# A nanobody interface on a helical face of ribonuclease BN

The binding site on ribonuclease BN from Metallosphaera tengchongensis posed a problem of mixed chemistry. Along a helix and a neighbouring loop, aliphatic and aromatic side chains lay among charged and hydroxyl-bearing ones. A binder had to cover the nonpolar surface while compensating any polar groups that it cut off from water.

Target sequence: MLNFDNMIWNKLVVYLDLRMKGKKVSFLNLGSSLGISDKSNKLNAIVFTISENENIDLNKVIEVLSFAKTMRIEALMAIVDKYGDITYYNLEEISLHK

Starting nanobody (VHH) sequence: QVQLVESGGGLVQAGGSLRLSCAASGSISSLIDMGWYRQAPGKERELVAAIWIIIGAAYYADSVKGRFTISRDNAKNTVYLQMNSLKPEDTAVYYCAADDFLRGKDYWGQGTQVTVSS

Folding the sequences together gives this model.
């Protein structure tokens, strides 16, 4: 298991960017995910991190969306490019509601 | 099709413990979560706990947090619900459920009675 460094790097880059934006951020035990919490430490969003060069694991994305729906929180995807720039997407439930 | 087989229900004194098991078989590769619902007489069915298969996240209803633990044995495709510090209000039929994303449907076990006496 030697791809761990890429996962940590993506999470760290996104963590620092969110902290710089004033968000209360935590590392989650959910693979490539971070949590955003409110003032009372209640989880408000989950952020799935991925490099722009990685294949998207659709099964993981589906599970993140399902989990966020159950928790009644937002699901975001953070894509980190080769320069360390981050684009955030709000993950909508694709066809789960319709 | 997916078959869910539950076991472990029964009668227990308040403060006691039970462990429920749910084994999944059949076309299970598209399941995204498994979990437990419960329904007491005259009440709506409520989600008690769920576990997401790939990401490993767990959900617990507020009424059971700290007392119940959901876990999964990947090799056996089996989900367990450890129920500790049981209260009379935990009395219900407990149903195993699994969510199948590709088929857009939930699968349900037949239910197992849990009765907690004072």
């Amino acid at each position: 298991m030697l791809n761990f460094d890429n996962m940590i790097w993506n999470k760290l880059v996104v963590y620092l960017d969110l902290r710089m934006k004033g968000k209360k951020v935590s590392f989650l035990n959910l693979g490539s995910s971070l949590g955003i919490s409110d003032k009372s430490n209640k989880l408000n969003a989950i952020v799935f991190t991925i490099s722009e060069n990685e294949n998207i694991d659709l099964n993981k994305v589906i599970e993140v969306l399902s989990f966020a729906k159950t928790m009644r929180i937002e699901a975001l995807m953070a894509i980190v490019d080769k320069y360390g720039d981050i684009t955030y997407y709000n993950l909508e439930e694709i066809s789960l509601h319709k | 099709q997916v078959q869910l087989v539950e076991s472990g229900g029964g009668l227990v004194q308040a403060g006691g413990s039970l462990r429920l098991s749910c084994a999944a078989s059949g076309s299970i590769s598209s399941l995204i979560d498994m979990g437990w619902y419960r329904q007491a007489p005259g009440k709506e069915r409520e989600l008690v706990a769920a576990i997401w298969i790939i990401i490993g996240a767990a959900y617990y209803a507020d009424s059971v947090k700290g007392r119940f633990t959901i876990s999964r044995d990947n090799a056996k495709n089996t989900v367990y619900l450890q129920m500790n510090s049981l209260k009379p209000e935990d009395t219900a039929v407990y149903y195993c459920a699994a969510d199948d994303f590709l088929r857009g449907k939930d699968y349900w076990g037949q239910g197992t009675q849990v009765t907690v006496s004072s």

All structures were predicted, and each verdict on binding was computed from their interfaces rather than measured. Residues were numbered sequentially along each chain, without an antibody numbering scheme. Every variant was made from the best design so far and compared with it. All replacements were in the nanobody's binding loops, CDR1 to CDR3.

## The binding loops along the helix

The first variant was I32L+A57S+D99M. In the starting design, Ile32 of CDR1 lay against target Ile62 and Glu63, Ala57 of CDR2 touched target Leu30 and Phe67, and Asp99 of CDR3 had no consistent partner. The variant was a far poorer predicted binder and was discarded. It could not be placed reliably on the target, and the loss could not be traced to any one replacement.

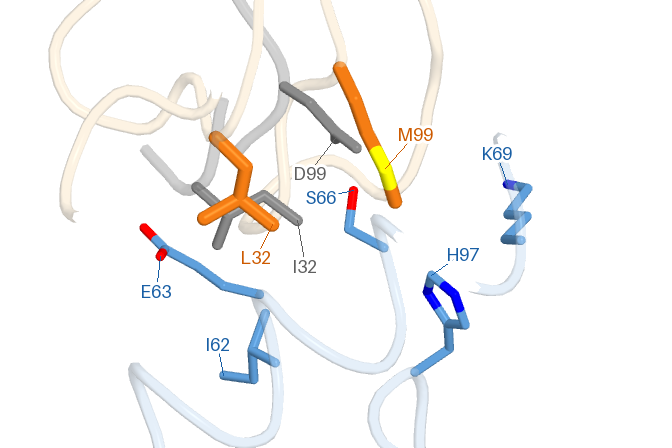
I32L and D99M near target Ile62, Glu63, Ser66 and Lys69, with old side chains in gray, new ones in orange and target residues in blue. In every panel, a dashed line is a polar contact in that particular model; the text goes by what most predictions agree on, which may be fewer bonds.

I54H+A57M+D99L altered the same alanine and aspartate together with CDR2 Ile54, which rested on target Asn59, Lys60 and Glu63 and hydrogen-bonded to Glu63 through its backbone. This combination was predicted to bind much more weakly than the starting design. No dependable complex emerged to show whether the imidazole ring or either new nonpolar side chain was responsible.

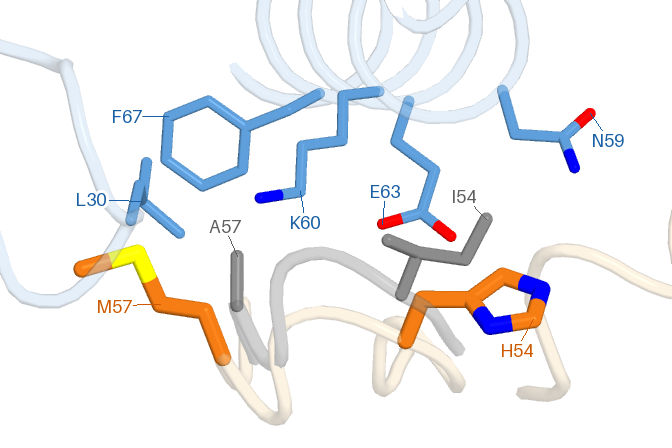
I54H and A57M with target Leu30, Asn59, Lys60, Glu63 and Phe67.

In I32Y+W52I+I53Y, the CDR1 contact with target Ile62 and Glu63 changed along with two CDR2 residues. Trp52 had spanned target Glu63, Ser66, Phe67 and Thr70 and hydrogen-bonded to Ser66, while the Ile53 backbone bonded to Glu63. The result was a much poorer predicted binder with no well-defined orientation. Losing the broad indole ring and its hydrogen bond was a plausible cause, although the tyrosines could also have interfered.

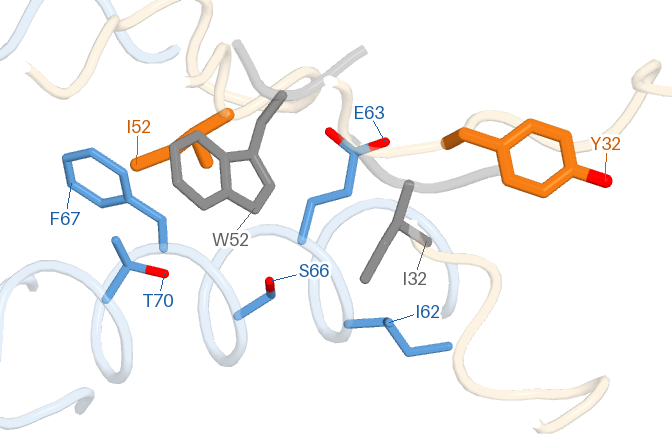
W52I and I32Y laid onto the earlier design's pose, beside target Ile62, Glu63, Ser66, Phe67 and Thr70.

D33E+Y59E+F101L involved all three loops. Binder Asp33 had only grazed target Ser66, Tyr59 had covered target Thr70 and Met71, and Phe101 had met target Ile62. Predicted binding was far weaker, and the position of the nanobody became uncertain. Glutamate would be expected to suit a methionine surface less well than tyrosine, but its effect was not separated from the others.

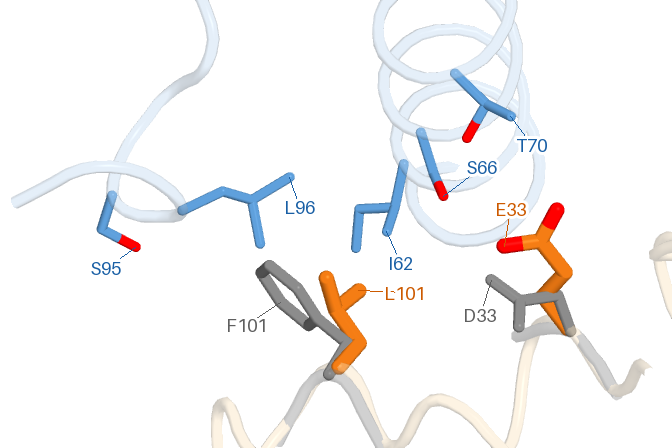
F101L and D33E superimposed on the earlier design's pose, with target Ile62, Ser66, Thr70 and Leu96.

## CDR2 between the helix and the adjacent loop

A57L enlarged the binder alanine that touched target Leu30 and Phe67. Made alone in the starting design, it gave a far poorer predicted binder. No trustworthy arrangement of the complex was obtained, and the original contacts did not explain the loss, since leucine is chemically compatible with both neighbours.

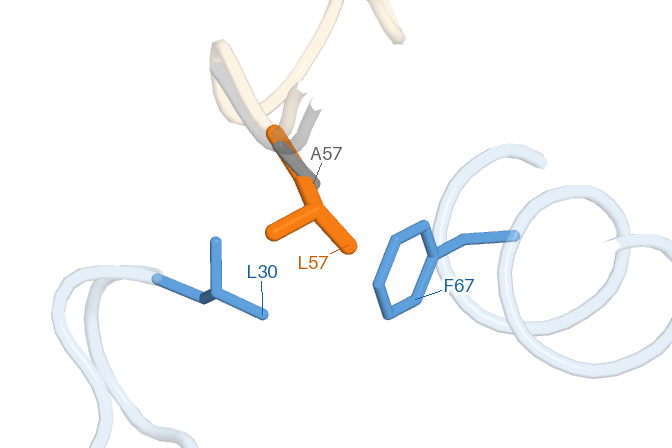
A57L laid onto the earlier design's pose, next to target Leu30 and Phe67.

I55T replaced a CDR2 isoleucine that lay against target Lys60, Glu63 and Val64, with a backbone hydrogen bond to Glu63. The variant was predicted to bind far more weakly, leaving the starting sequence as the best design so far. Its contacts could not be assigned with confidence. Threonine is branched like isoleucine but smaller and polar, which suggested that this position needed hydrocarbon against the valine and the aliphatic stems of the charged residues.

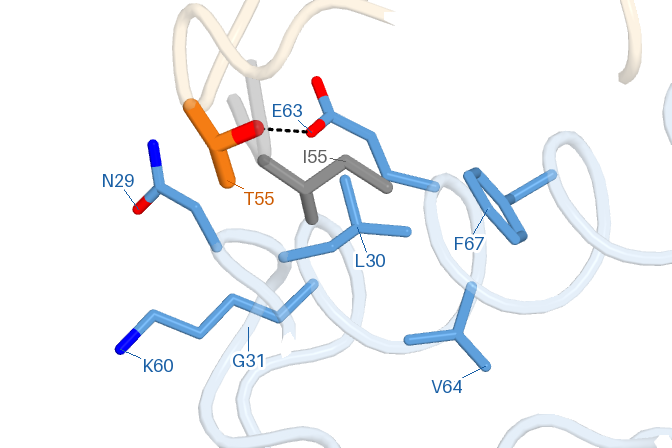
I55T among target Asn29, Leu30, Lys60, Glu63, Val64 and Phe67.

## CDR3 and its neighbours at the helix

I32T+D99E shortened the CDR1 residue touching target Ile62 and Glu63 and lengthened the CDR3 aspartate that lacked a regular partner. The pair was predicted to bind more tightly and became the best design so far. Thr32 kept only the Glu63 contact, while Glu99 formed a hydrogen bond to target Ser66. Binder Phe101 also gained contacts with target Leu65, Ser66 and Lys69. The extra methylene of glutamate probably brought its carboxylate within reach of the serine, although neither replacement was tested alone.

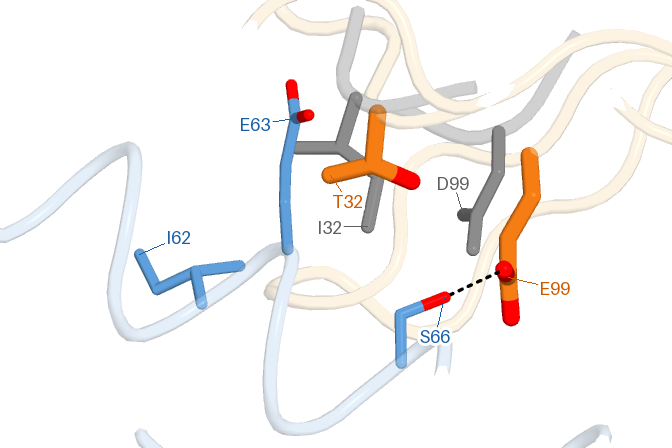
I32T and D99E with target Ile62, Glu63 and Ser66.

On this new background, R103D reversed the charge of a CDR3 arginine that made no persistent contact with the target. A poorer predicted binder resulted, so the arginine stayed. Asp103 found no partner either, but binder Phe101 lost its contacts with target Leu65, Ser66 and Lys69. The effect therefore appeared indirect, perhaps arising from a change in the shape or charge of an already acidic loop.

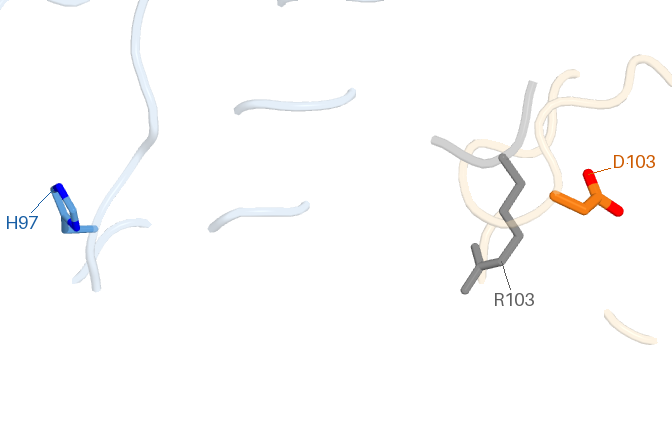
R103D shown with target His97.

L102R placed a charged side chain where CDR3 Leu102 had touched target Ile62 and Leu96. Predicted binding was essentially unchanged, and the replacement was not carried forward. Arg102 gave up those nonpolar contacts and hydrogen-bonded to target Asn59, an exchange that may have been roughly even.

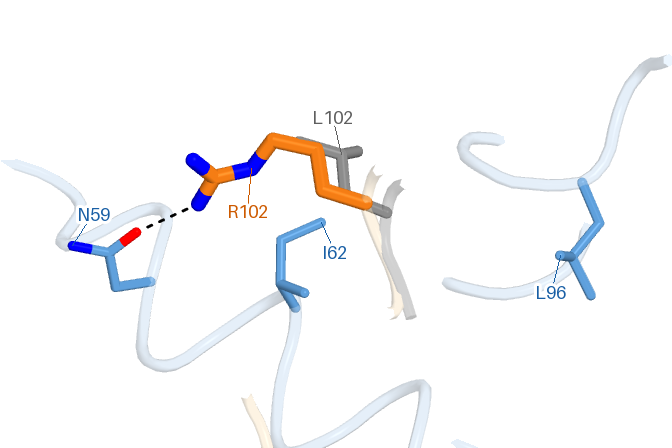
L102R with target Asn59, Ile62 and Leu96.

I54T+L102I+R103S changed that same leucine, the unengaged Arg103 beside it, and CDR2 Ile54, which sat against target Asn59, Lys60 and Glu63. This variant was predicted to bind much more weakly and had no reliable placement. Threonine may have been too short to cover that part of the helix, but the CDR3 replacements could equally have contributed.

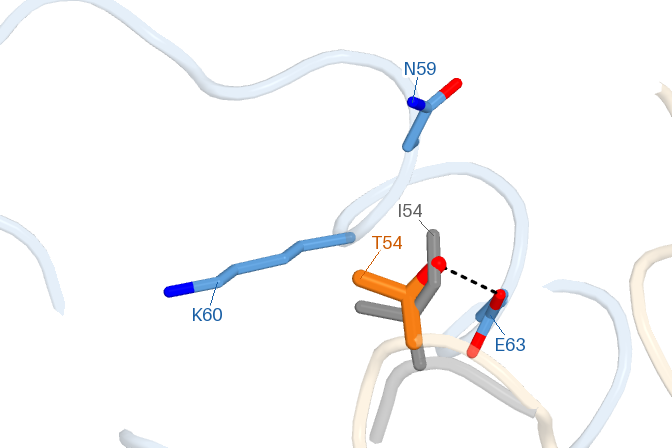
I54T beside target Asn59, Lys60 and Glu63.

## The surface around target Phe67

A57L was next made in the design carrying Thr32 and Glu99, where binder Ala57 still touched target Leu30 and Phe67. Here it produced a better predicted binder and was retained. Leu57 lay against target Leu28, Asn29 and Phe67, and the backbone of binder Ile55 gained a hydrogen bond to target Asn29, while binder Phe101 lost a contact with target Glu93.

The leucine appeared to bridge the target's helix and loop. Because the identical replacement had been strongly unfavorable in the starting design, its value depended on I32T+D99E, which may have anchored the nanobody well enough to accommodate it.

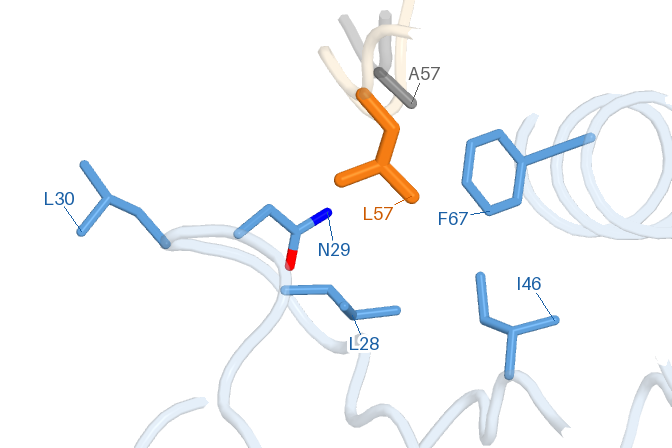
A57L among target Leu28, Asn29, Leu30, Ile46 and Phe67.

L57T+A58Q replaced this bridging leucine and binder Ala58, which only brushed target Phe67. The variant was predicted to bind more weakly and was set aside. Thr57 still reached target Asn29 and Phe67 but no longer Leu28, and Gln58 remained marginal. Reduced nonpolar coverage at position 57 was the likeliest explanation, though it was not isolated.

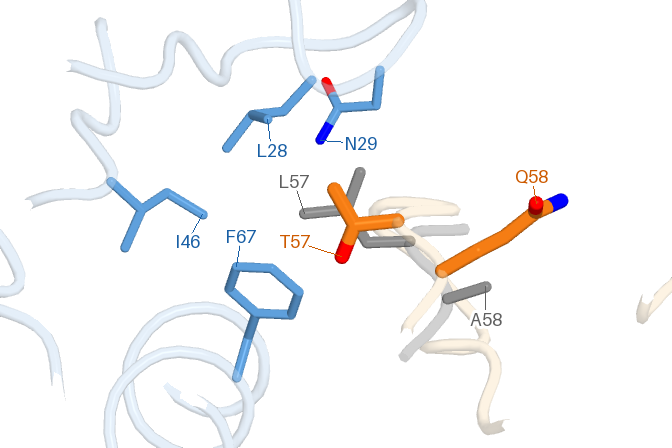
L57T and A58Q with target Leu28, Asn29, Ile46 and Phe67.

W52L+L57R altered two binder residues that shared target Phe67: the tryptophan hydrogen-bonded to target Ser66 and the leucine reaching target Leu28 and Asn29. Together they made a far poorer predicted binder, for which no credible complex was found. Leucine could not reproduce the indole's area or hydrogen bond, and arginine brought charge to a largely nonpolar patch, so either might have been responsible.

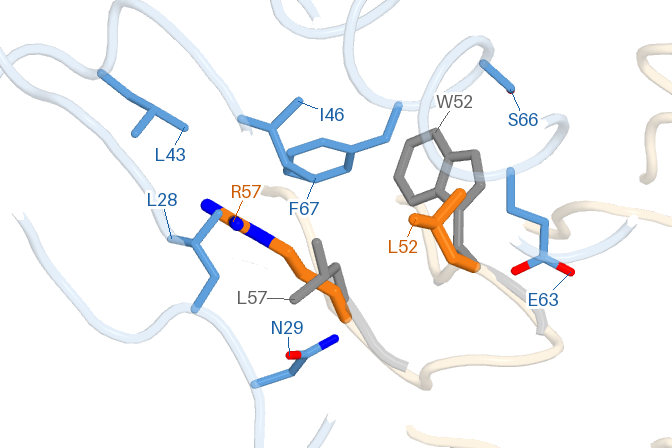
W52L and L57R overlaid on the earlier design's pose, with target Leu28, Asn29, Glu63, Ser66 and Phe67.

## Contacts around target Ile62 and Glu63

T32I+F101Y restored the original CDR1 residue in place of the threonine touching target Glu63. It also added a hydroxyl to the CDR3 ring lying across target Ile62, Leu65, Ser66 and Lys69. The variant was predicted to bind about as well as the best design so far and was not adopted. Ile32 regained target Ile62, whereas Tyr101 touched only that residue and binder Leu102 lost contact with it. Gains in CDR1 may have offset losses in CDR3.

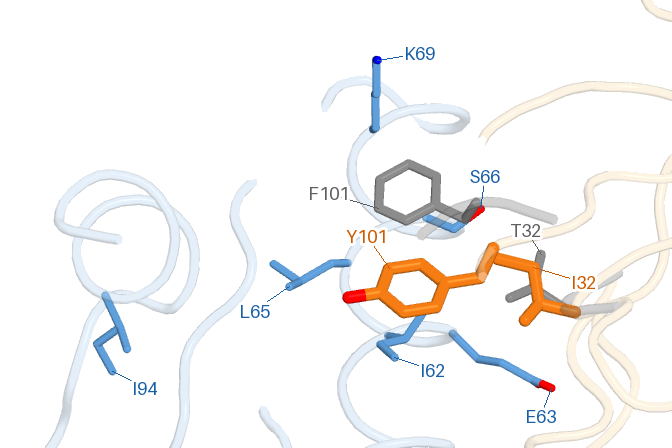
F101Y and T32I with target Ile62, Glu63, Leu65, Ser66 and Lys69.

In I54R+A58T+G104R, the outgoing binder residues were Ile54, against target Asn59, Lys60 and Glu63; Ala58, at the fringe of target Phe67; and CDR3 Gly104, without a stable contact. Tighter binding was predicted, and all three replacements were kept. Arg54 no longer touched Lys60 but preserved the other contacts, including the backbone hydrogen bond, and added a salt bridge to target Glu63. Thr58 stayed peripheral and Arg104 had no steady partner. The salt bridge was thus a plausible source of the gain, although no variant tested it separately.

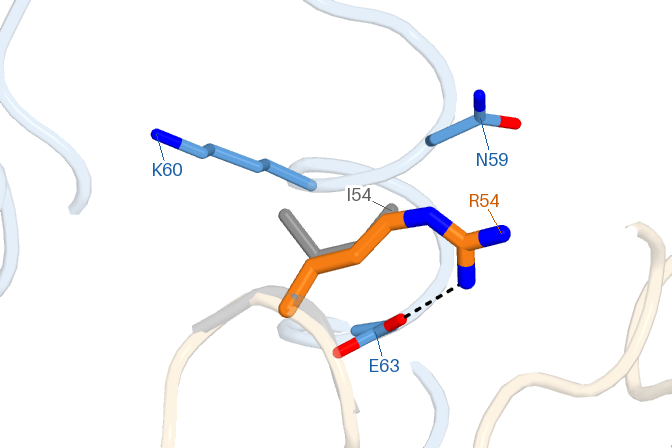
I54R with target Asn59, Lys60 and Glu63.

I55H+L57M+Y59S changed a stretch of CDR2. Ile55 had contacted target Lys60, Glu63 and Val64, with backbone hydrogen bonds to Asn29 and Glu63. Leu57 had covered target Leu28, Asn29 and Phe67, and Tyr59 had rested on target Thr70 and Met71. The variant was a much poorer predicted binder and was rejected.

His55 touched target Leu30 and Lys60 and added a side-chain hydrogen bond to Glu63, but lost Val64 and the bond to Asn29. Met57 added target Leu30, and Ser59 kept only target Met71. Binder Glu99 gained a salt bridge to target Lys69, while binder Arg54 lost its own to Glu63. The new interactions apparently did not repay the lost packing, and histidine may have competed with arginine for the glutamate.

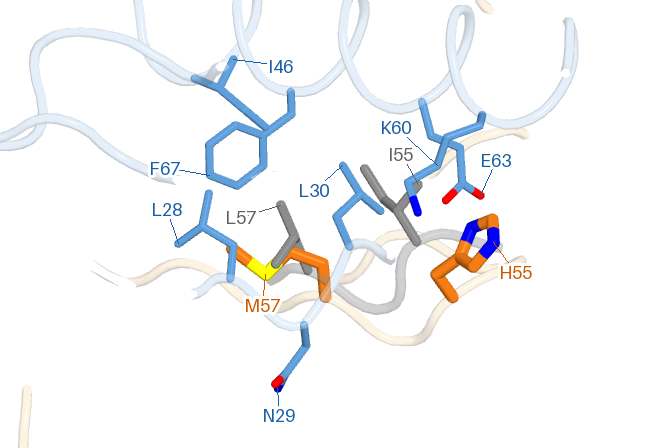
I55H and L57M among target Leu28, Asn29, Leu30, Lys60, Glu63 and Phe67.

## The interface as a whole

The best design overall carried I32T+I54R+A57L+A58T+D99E+G104R. It was predicted to bind far more tightly than the starting nanobody, and its interface was modelled with confidence.

Final sequence: QVQLVESGGGLVQAGGSLRLSCAASGSISSLTDMGWYRQAPGKERELVAAIWIRIGLTYYADSVKGRFTISRDNAKNTVYLQMNSLKPEDTAVYYCAAEDFLRRKDYWGQGTQVTVSS

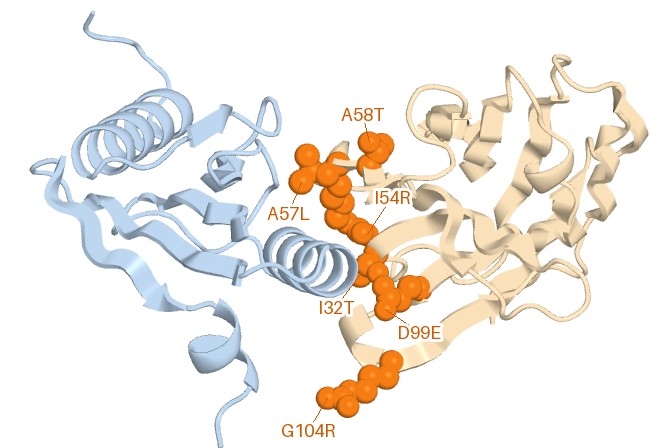
The final complex, with the target in pale blue, the binder in pale orange and side chains that differ from the start as orange spheres.

The predictions favored an interface carried by CDR2, with the backbone of binder residues 53 to 55 hydrogen-bonded to target Glu63 and an arginine at 54 able to pair with its charge. Around this polar centre they favored nonpolar coverage: tryptophan at 52 across the helix, isoleucine at 55 against target Val64, and tyrosine at 59 over target Thr70 and Met71. Leucine at 57 suited target Leu28 and Phe67, but only once I32T+D99E was present. In the best model, binder Asp33, Trp52 and Glu99 hydrogen-bonded to target Ser66, and binder Phe101 covered the helix from Ile62 to Lys69.

Some latitude remained at binder positions 32, 101 and 102. The predictions argued most directly against a small polar residue at 55 and an acidic one at 103. Variants that replaced Trp52 or Tyr59, or put a polar residue at 57, were also poorer predicted binders, although each carried other replacements as well.